Fitting a minibinder to a Campylobacter DUF7768 domain

The chemical problem at this site was to cover exposed leucine, valine, methionine and phenylalanine side chains while accommodating the charged and polar groups scattered among them. The target was a DUF7768 domain-containing protein from Campylobacter pinnipediorum, and the binder was a 94-residue minibinder.

Target sequence: MRTRAGKFVYVATPYAGLGLDKIGTSVVGVKLAKDTCKMIKDAGYVPISPVLCFDGVYDELKDRDDVMQNCLYFMSLCDYVYFSSHPASKNSKGMKRERQEASRIGLTELSFDINCKLTPVLGLC

Starting binder sequence: GFKFFKKKGFSEKTIERFLNDIIEEIKKILKTIPLSSDSYNDLSELLRQLQNVKNSEELIKIIKEAKEKLKKKPEYKYVYFDIFQALETLEILL

In silico complex, binder last:
Amino acid sequence: MRTRAGKFVYVATPYAGLGLDKIGTSVVGVKLAKDTCKMIKDAGYVPISPVLCFDGVYDELKDRDDVMQNCLYFMSLCDYVYFSSHPASKNSKGMKRERQEASRIGLTELSFDINCKLTPVLGLC
Amino acid sequence: GFKFFKKKGFSEKTIERFLNDIIEEIKKILKTIPLSSDSYNDLSELLRQLQNVKNSEELIKIIKEAKEKLKKKPEYKYVYFDIFQALETLEILL
């Protein structure tokens, strides 16, 4: 019987919300996702990044709804969610939908507390 | 005026957008930390430098120096992770 290595965290980082061309979006978006996932891993969690899964695989204009639907399904399988506070996040339509879904299903968010620790935040839906 | 020239093909408007976003995030963080802390002093100086930057060459220097200072204190990295990532984003665009 297989067991999980730890708690799974859906890692939401900006991608299309960066407002860059295709190459810039991929270069910056993938780097943000990798660095954020490394931080989540170093904090003792198992990161799941839709950006790392789908970058270069789906066309953002033709496949956007399919990608978002699969992202929300992945999120529903995770134990926690982490939302990047990168400045580009505030204008990300995808992350807005991710926040709405996390709230709808009651998924617990991880965020940094005052002691610089990544900590579950109790949310009420 | 305030102008940035880029070798990587990203527009001046895009660079200004990211710069302004970083400035606003630093202002937000400064409201949450003790006035007497080293972190407050470091971020206040960074804010002043970013608000007064005149060209891309100066901005790159400010970013590199800020990133080196943040790397020296591991707790800075965790506390200000988003600022570090935002500075790296801007550096990539320049």
């Amino acid at each position: 019987m297989r067991t999980r290595a730890g708690k799974f965290v859906y890692v939401a980082t900006p991608y299309a919300g960066l407002g860059l061309d295709k190459i810039g979006t991929s270069v910056v978006g993938v780097k943000l996702a990798k660095d954020t996932c490394k931080m989540i891993k170093d904090a003792g969690y198992v990161p799941i990044s839709p950006v790392l899964c789908f970058d270069g695989v789906y066309d953002e204009l033709k496949d956007r709804d399919d990608v978002m639907q699969n992202c929300l399904y992945f999120m529903s399988l995770c134990d926690y969610v982490y939302f990047s506070s990168h400045p580009a996040s505030k204008n990300s339509k995808g992350m807005k939908r991710e926040r709405q879904e996390a709230s709808r299903i009651g998924l617990t968010e991880l965020s940094f507390d005052i002691n610089c620790k990544l900590t579950p935040v109790l949310g009420l839906c | 005026g305030f102008k940035f020239f880029k070798k990587k093909g990203f527009s001046e408007k895009t660079i200004e957008r990211f710069l302004n976003d970083i400035i606003e995030e630093i202002k937000k963080i400064l409201k949450t930390i003790p006035l007497s802390s080293d972190s407050y002093n470091d971020l206040s100086e960074l804010l002043r430098q970013l608000q007064n930057v005149k060209n891309s060459e100066e901005l790159i220097k400010i970013i590199k120096e800020a990133k080196e200072k943040l790397k020296k204190k591991p707790e800075y990295k965790y506390v200000y992770f988003d600022i570090f990532q935002a500075l790296e984003t801007l550096e990539i665009l320049l």

The binder initially met the target through its first and fourth helices and the loop carrying Phe10. Each step altered the parent, meaning the best design up to that point. All structures and outcomes here are a structural model's predictions, plausible but not verified by measurement.

The binder bearing Asp21Val and Tyr78Ser was predicted to stick far worse than the parent. Asp21 had formed a salt bridge with target Lys90 and rested on Pro87, while Tyr78 had covered target Phe112. The variant could not be placed reliably, so losing the charge and the ring is only a likely explanation.

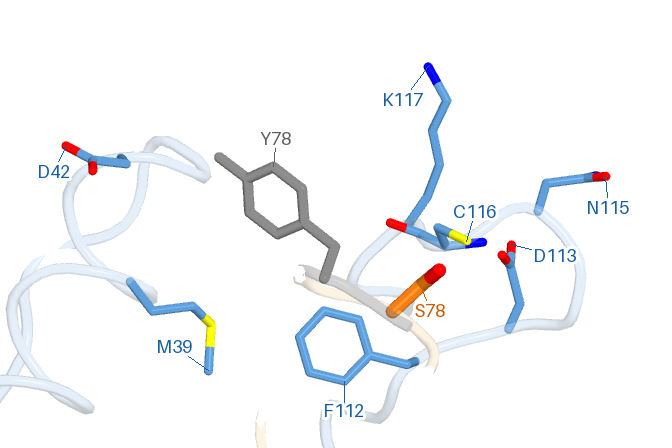
Tyr78Ser laid onto the parent's pose near target Met39, Phe112 and Asp113, with the old side chain gray, the new one orange and target residues blue. Throughout, dashed lines are the polar contacts of just the one model drawn; the text goes by what most predictions agree on, which may be fewer bonds.

Introducing Phe81Ile, Asp82Leu and Gln85Met brought a large decline in predicted binding. On the fourth helix, Phe81 had lain against target Thr36 and Met39, Asp82 had hydrogen-bonded to the Ser85 backbone, and Gln85 to Thr36 and the Leu32 backbone. No dependable pose emerged, but aliphatic replacements could not have supplied those hydrogen bonds.

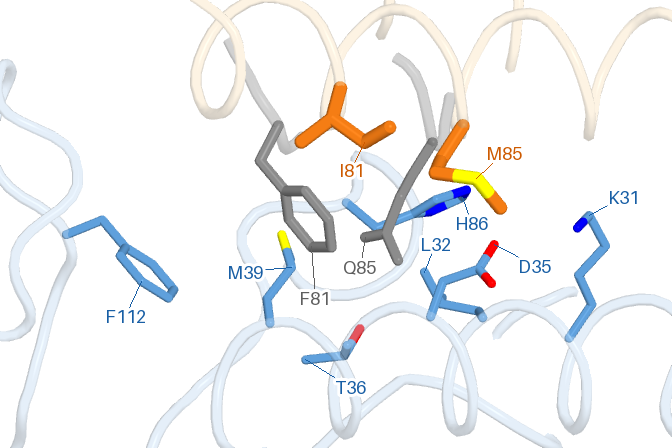
Gln85Met and Phe81Ile beside target Leu32, Thr36 and Met39.

With Arg17Ser and Phe18Lys, computed affinity went sharply down. On the first helix, Arg17 had reached the backbone of target Leu18 and Gly19, and Phe18 had nestled against Leu18 and His86. The new arrangement was uncertain, though a charged lysine seems a poor partner for that leucine.

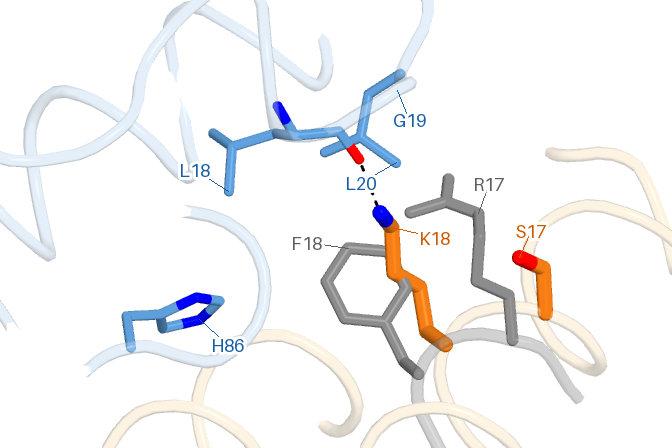
Phe18Lys and Arg17Ser near target Leu18, Gly19 and His86.

The affinity predicted for Arg17Val, Tyr78Met and Glu88Tyr fell far below the parent's. These substitutions removed the arginine's hydrogen-bonding group, the ring over target Phe112, and Glu88's salt bridge to target Lys31. Without a trustworthy pose, their contributions could not be separated.

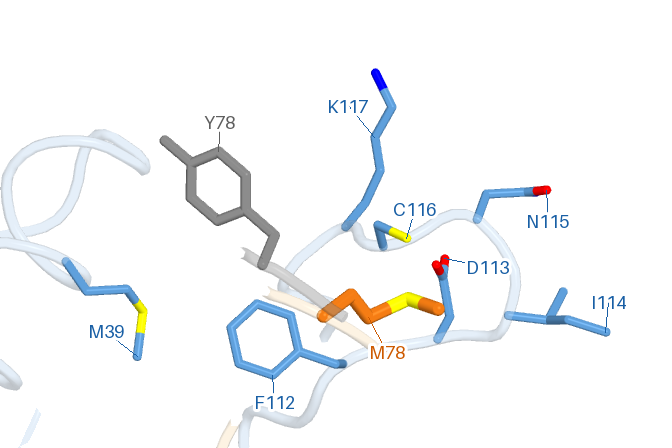
Tyr78Met laid onto the parent's pose near target Phe112, Asp113 and Ile114.

The binder carrying Glu25His and Lys77Ala was predicted to hold on better, and it became the parent. Glu25 had only grazed target Ser85, whereas histidine settled against Ser85 and Pro87. Lys77 had lacked a steady partner, but alanine fitted against target Met39, Phe112 and Cys116, suggesting that a small nonpolar group suited this hydrophobic patch. The gain came despite Asp82 losing its backbone hydrogen bond and Ile92 leaving target Lys31.

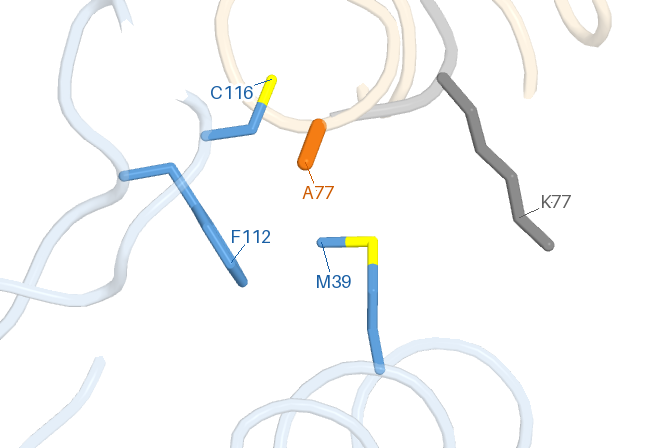
Lys77Ala with target Met39, Phe112 and Cys116, the old binder laid onto the new pose.

Making Asp21Asn, Phe81Val and Glu88Arg gave a steep drop in modelled binding. Asn21 lost the salt bridge to target Lys90. Phe81 had spanned target Asp35, Thr36 and Met39, but valine reached only Met39. Arg88 paired with target Asp35 at the price of a positive charge beside Lys31, formerly its position's salt-bridge partner. Binder Gln85 also lost its bond to the Leu32 backbone.

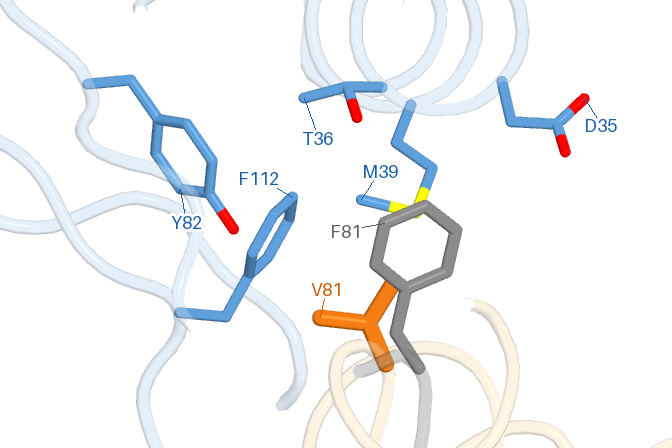
Phe81Val beside target Asp35, Thr36 and Met39.

For Asp21Glu and Gln85Asn, predicted affinity was much lower. Each changed a side chain's length by a single methylene. The longer Glu21 lay against target Pro87 and no longer paired with Lys90, while the shorter Asn85 still touched target Leu32 but made neither of the glutamine's hydrogen bonds. Binder Ala77 also came away from Phe112 and Cys116. Reach apparently mattered even when the functional groups were preserved.

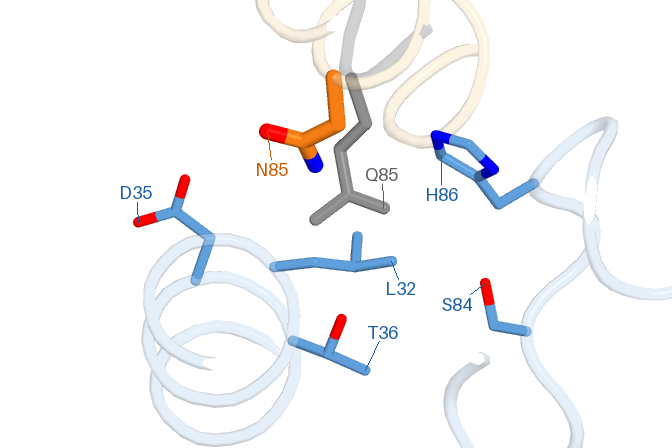
Gln85Asn near target Leu32, Asp35 and Thr36.

Glu75Gln with Ile92Arg registered a decline from the parent in computed affinity. Gln75, in a loop, gained a hydrogen bond to the target Ile114 backbone, and Arg92 extended the isoleucine's contact with target Val28 to Val27. However, binder Gln85 turned from Leu32 and Thr36 toward Asp35, which may have cost more than the new contacts repaid.

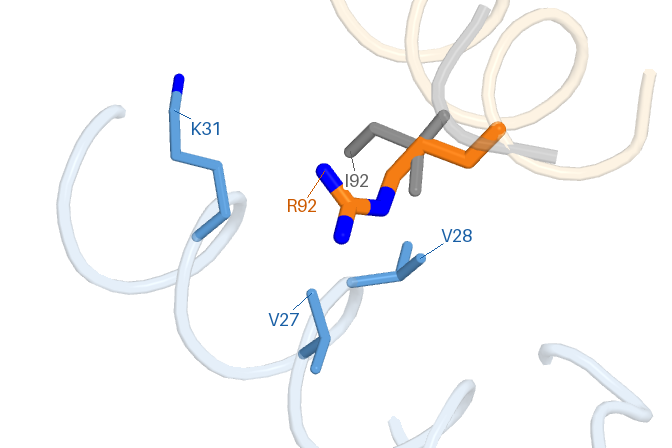
Ile92Arg beside target Val27, Val28 and Lys31.

A binder with Arg17Trp, Phe81Leu and Gln85Arg was expected to stick far less well. Its placement was too uncertain to read contacts from. The backbone bonds of Arg17, the ring against target Met39 and the amide bridging target Leu32 and Thr36 had all been replaced at once, so no single cause stood out.

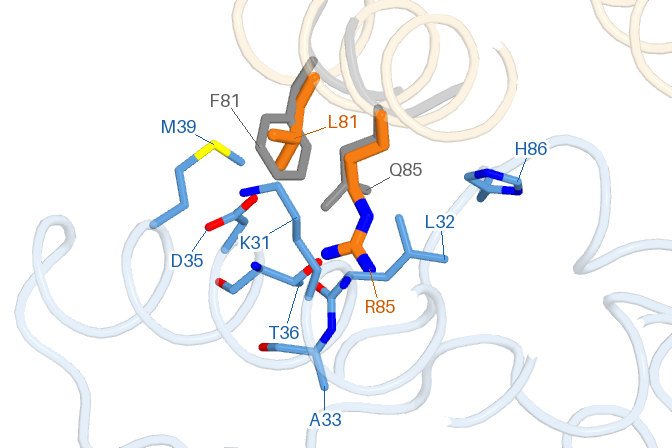
Gln85Arg and Phe81Leu laid onto the parent's pose near target Leu32, Thr36 and Met39.

Introducing Asp21Glu, Glu75Leu and Glu88Gln produced a large predicted loss of binding. Glu21 again missed target Lys90, and Leu75 merely brushed target Cys116, as the glutamate had. Gln88 replaced the repulsion from target Asp35 with a hydrogen bond but surrendered the Lys31 salt bridge. Binder Tyr78 also slipped off Asp113 and Ile114. The missing ion pairs probably outweighed the relief.

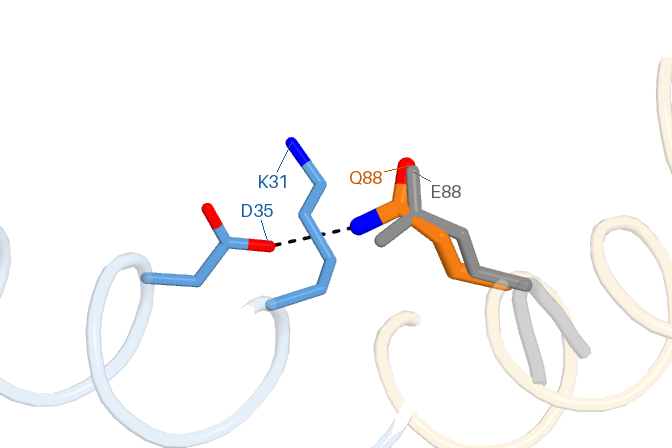
Glu88Gln with target Lys31 and Asp35.

With Phe81Tyr and Glu88Lys, modelled affinity dropped a long way. Tyr81 stayed on target Met39 but traded close packing against Asp35 and Thr36 for hydrogen bonds to their backbone. Lys88, like the earlier arginine, paired with Asp35 while crowding the like-charged Lys31. Binder Tyr78 and Gln85 lost contacts too, so the new polar interactions seem to have come at their neighbours' expense.

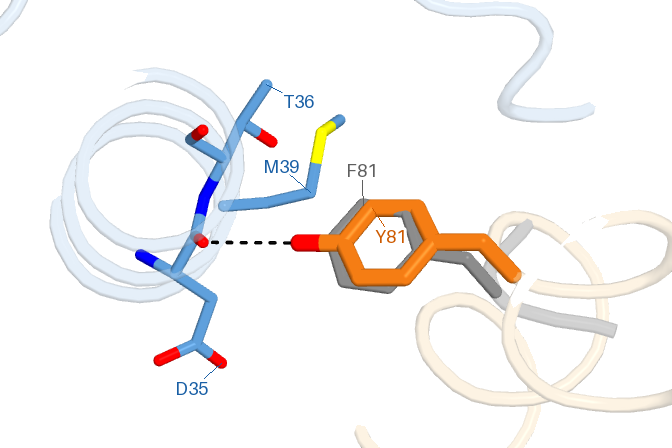
Phe81Tyr beside target Asp35, Thr36 and Met39.

The computed affinity of Glu75Gly, Tyr76Pro and Tyr78Trp was below the parent's. Positions 75 and 76 had made only glancing contacts and gained nothing. Tyr78 had lain along target Phe112, Asp113 and Ile114, whereas tryptophan shifted onto Met39, Phe112 and Cys116. Binder Ala77 lost Phe112 and Cys116, as though the larger ring had displaced it.

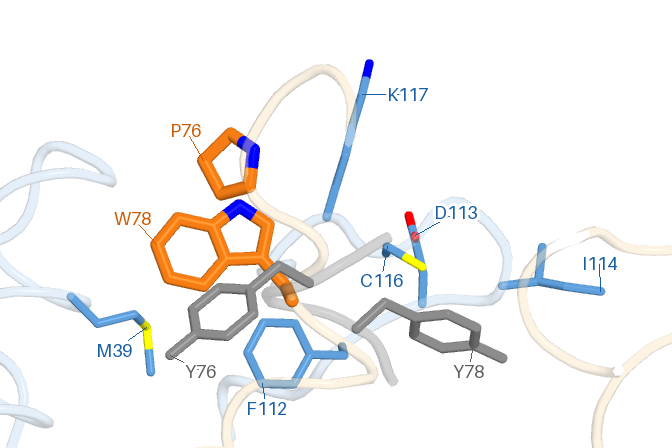
Tyr78Trp and Tyr76Pro near target Met39, Phe112 and Cys116.

The binder bearing Ile22Leu and Glu88Asp was predicted to stick better and took over as parent. Leu22 just reached target Pro87, where isoleucine had made no steady contact. Asp88 kept the Lys31 salt bridge and remained near target Asp35, though it no longer packed against the lysine. Binder Tyr78 picked up Cys116 as Ala77 let it go, and Phe81 left Asp35. These small exchanges did not clearly explain the gain.

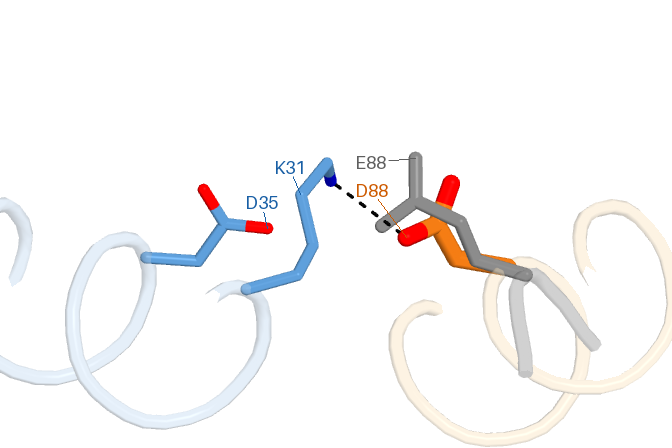
Glu88Asp with target Lys31 and Asp35.

Adding Glu75Arg, Val79Arg and Asp82Gly improved predicted binding, and the substitutions were carried forward. Arg75 lay against target Ile114 and hydrogen-bonded to its backbone, which the glutamate had not done. Position 79 had no steady partner before or after. Gly82 gave up the aspartate's packing on target Ser85, perhaps letting the helix sit closer to that loop. Binder Tyr76 gained Met39 and Ala77 regained Cys116, while Tyr78 left Phe112 and Cys116.

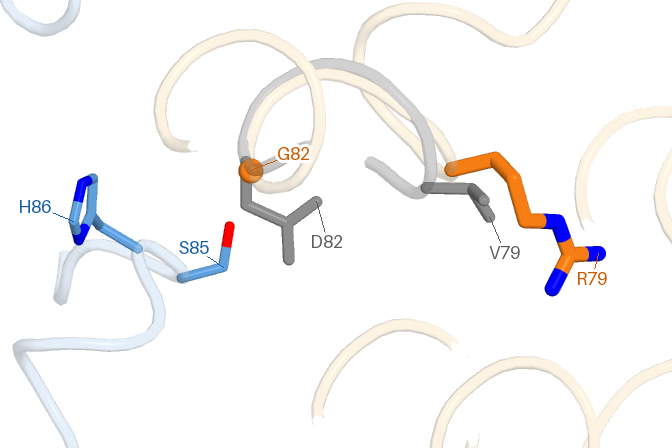
Asp82Gly and Val79Arg, with target Ser85 and His86.

For Lys6Ser and Phe10Tyr, computed affinity went up, making this design the parent. Position 6 stayed clear of the target. Phe10 had rested on target Leu20 and Gly24; tyrosine kept Leu20 and both packed against and hydrogen-bonded to target Asp21. Binder Phe81 also recovered Asp35. The added hydroxyl was the likelier contributor, although it was not tested alone.

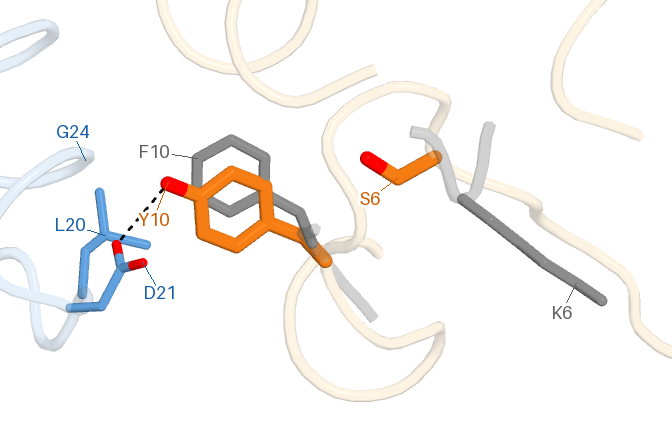
Phe10Tyr and Lys6Ser, with target Leu20, Asp21 and Gly24.

The affinity predicted for Phe18Ser, Tyr78Leu and Leu93Ala was far below the parent's. All three shrank a packing side chain. Ser18 lost target Leu18 and Leu20, Ala93 hardly reached Leu20, and Leu78 left Asp113 and Ile114 to skim Phe112. Binder Arg17 lost its backbone bonds as well. Uncovering hydrophobic surface at both ends of the site probably accounted for the fall.

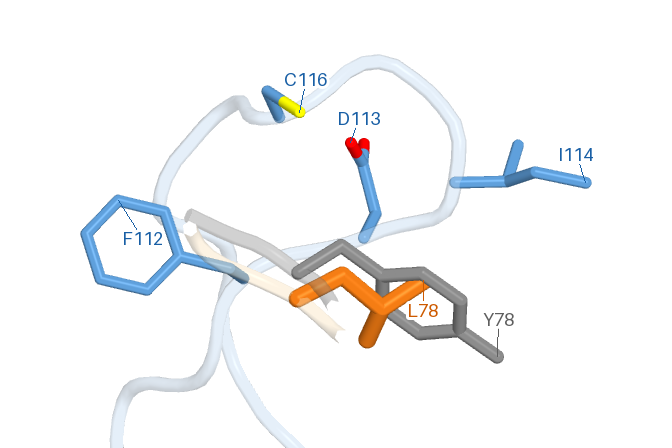
Tyr78Leu near target Phe112, Asp113 and Ile114.

A binder carrying Arg75Gly, Tyr78His and Leu93Phe was expected to stick less well. Gly75 lost the arginine's grip on target Ile114. His78 kept the tyrosine's partners and added packing and a backbone hydrogen bond at target Phe112, while Phe93 stayed on Leu20. Binder Tyr10, however, moved from target Asp21 to Gly24. The losses at positions 75 and 10 offered the readiest explanation.

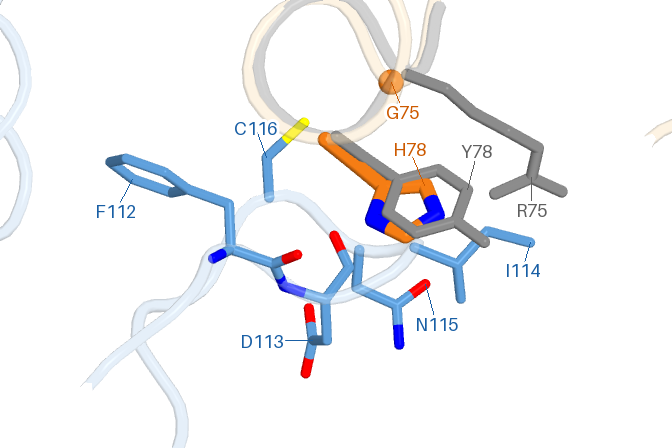
Tyr78His and Arg75Gly near target Phe112, Asp113 and Ile114.

Introducing Arg17Gln and Phe81Leu left predicted binding about the same, and the parent was retained. Gln17 lost the bonds to the target Leu18 and Gly19 backbone. Leu81 kept target Met39 and exchanged Asp35 and Thr36 for Phe112, while binder Gln85 lost its Leu32 backbone bond. Evidently neither the arginine nor the ring was indispensable in this parent, despite the earlier declines involving these positions.

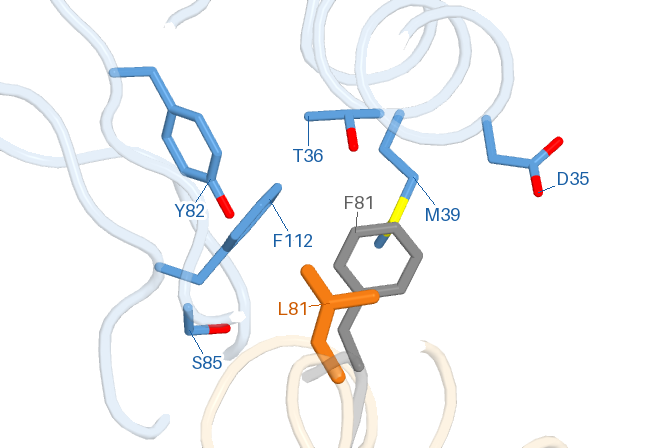
Phe81Leu near target Thr36, Met39 and Phe112.

With Phe18Gln and Leu22Gln, modelled affinity went down. Gln18 hydrogen-bonded to the target Leu18 backbone but gave up the ring's packing on Leu18 and Leu20, and binder Tyr10 also left Leu20. Gln22 brushed target Pro87 much as leucine had. A hydrogen bond was apparently poor compensation for exposing those leucines.

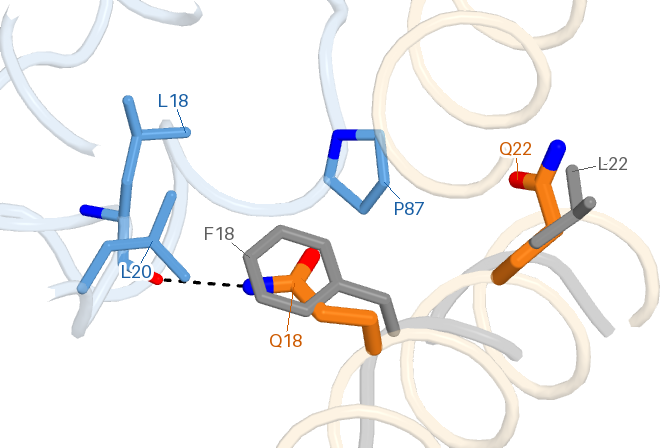
Phe18Gln and Leu22Gln, with target Leu18, Leu20 and Pro87.

The best design overall combined Lys6Ser, Phe10Tyr, Ile22Leu, Glu25His, Glu75Arg, Lys77Ala, Val79Arg, Asp82Gly and Glu88Asp. It was predicted to bind far better than the start, with a confidently modelled interface.

Final binder sequence: GFKFFSKKGYSEKTIERFLNDLIEHIKKILKTIPLSSDSYNDLSELLRQLQNVKNSEELIKIIKEAKEKLKKKPRYAYRYFGIFQALDTLEILL

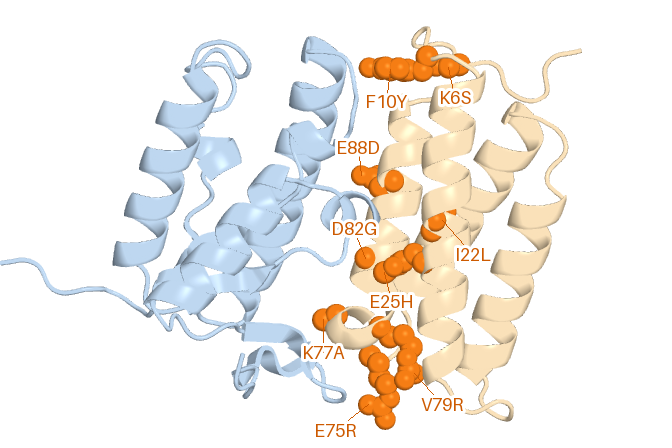
The whole final complex, with the target pale blue, the binder pale orange and side chains that differ from the start as orange spheres.

Because substitutions always came in groups, the preferences of individual positions remain inferences. The predictions favor hydrophobic cover for target Leu18 and Leu20, supplied by binder Phe18, Leu93 and Tyr10, whose hydroxyl also reaches target Asp21. Around target Met39 and the stretch from Phe112 to Cys116, they favor a small Ala77, tyrosine at 78, phenylalanine or possibly leucine at 81, and Arg75 reaching the Ile114 backbone. Binder His25, Gly82 and Ala86 suit the target segment from Ser85 to Pro87, with Gly82 making a backbone hydrogen bond to Ser85 in the final model.

Among the polar positions, the predictions favor binder Gln85 for target Leu32 and Thr36, and an acid at 88 facing Lys31 despite the nearby Asp35. Thr89, bonded to target His86, was never varied, and Arg17 appeared replaceable by glutamine. Binder Asp21 is worth keeping, since every variant that changed it fared far worse, although its Lys90 salt bridge was not among the final contacts. The predictions argue against polar residues at 18, neutral or positive ones at 88, replacing Tyr78 or Gln85, and adding hydrogen bonds at the cost of existing packing or ion pairs.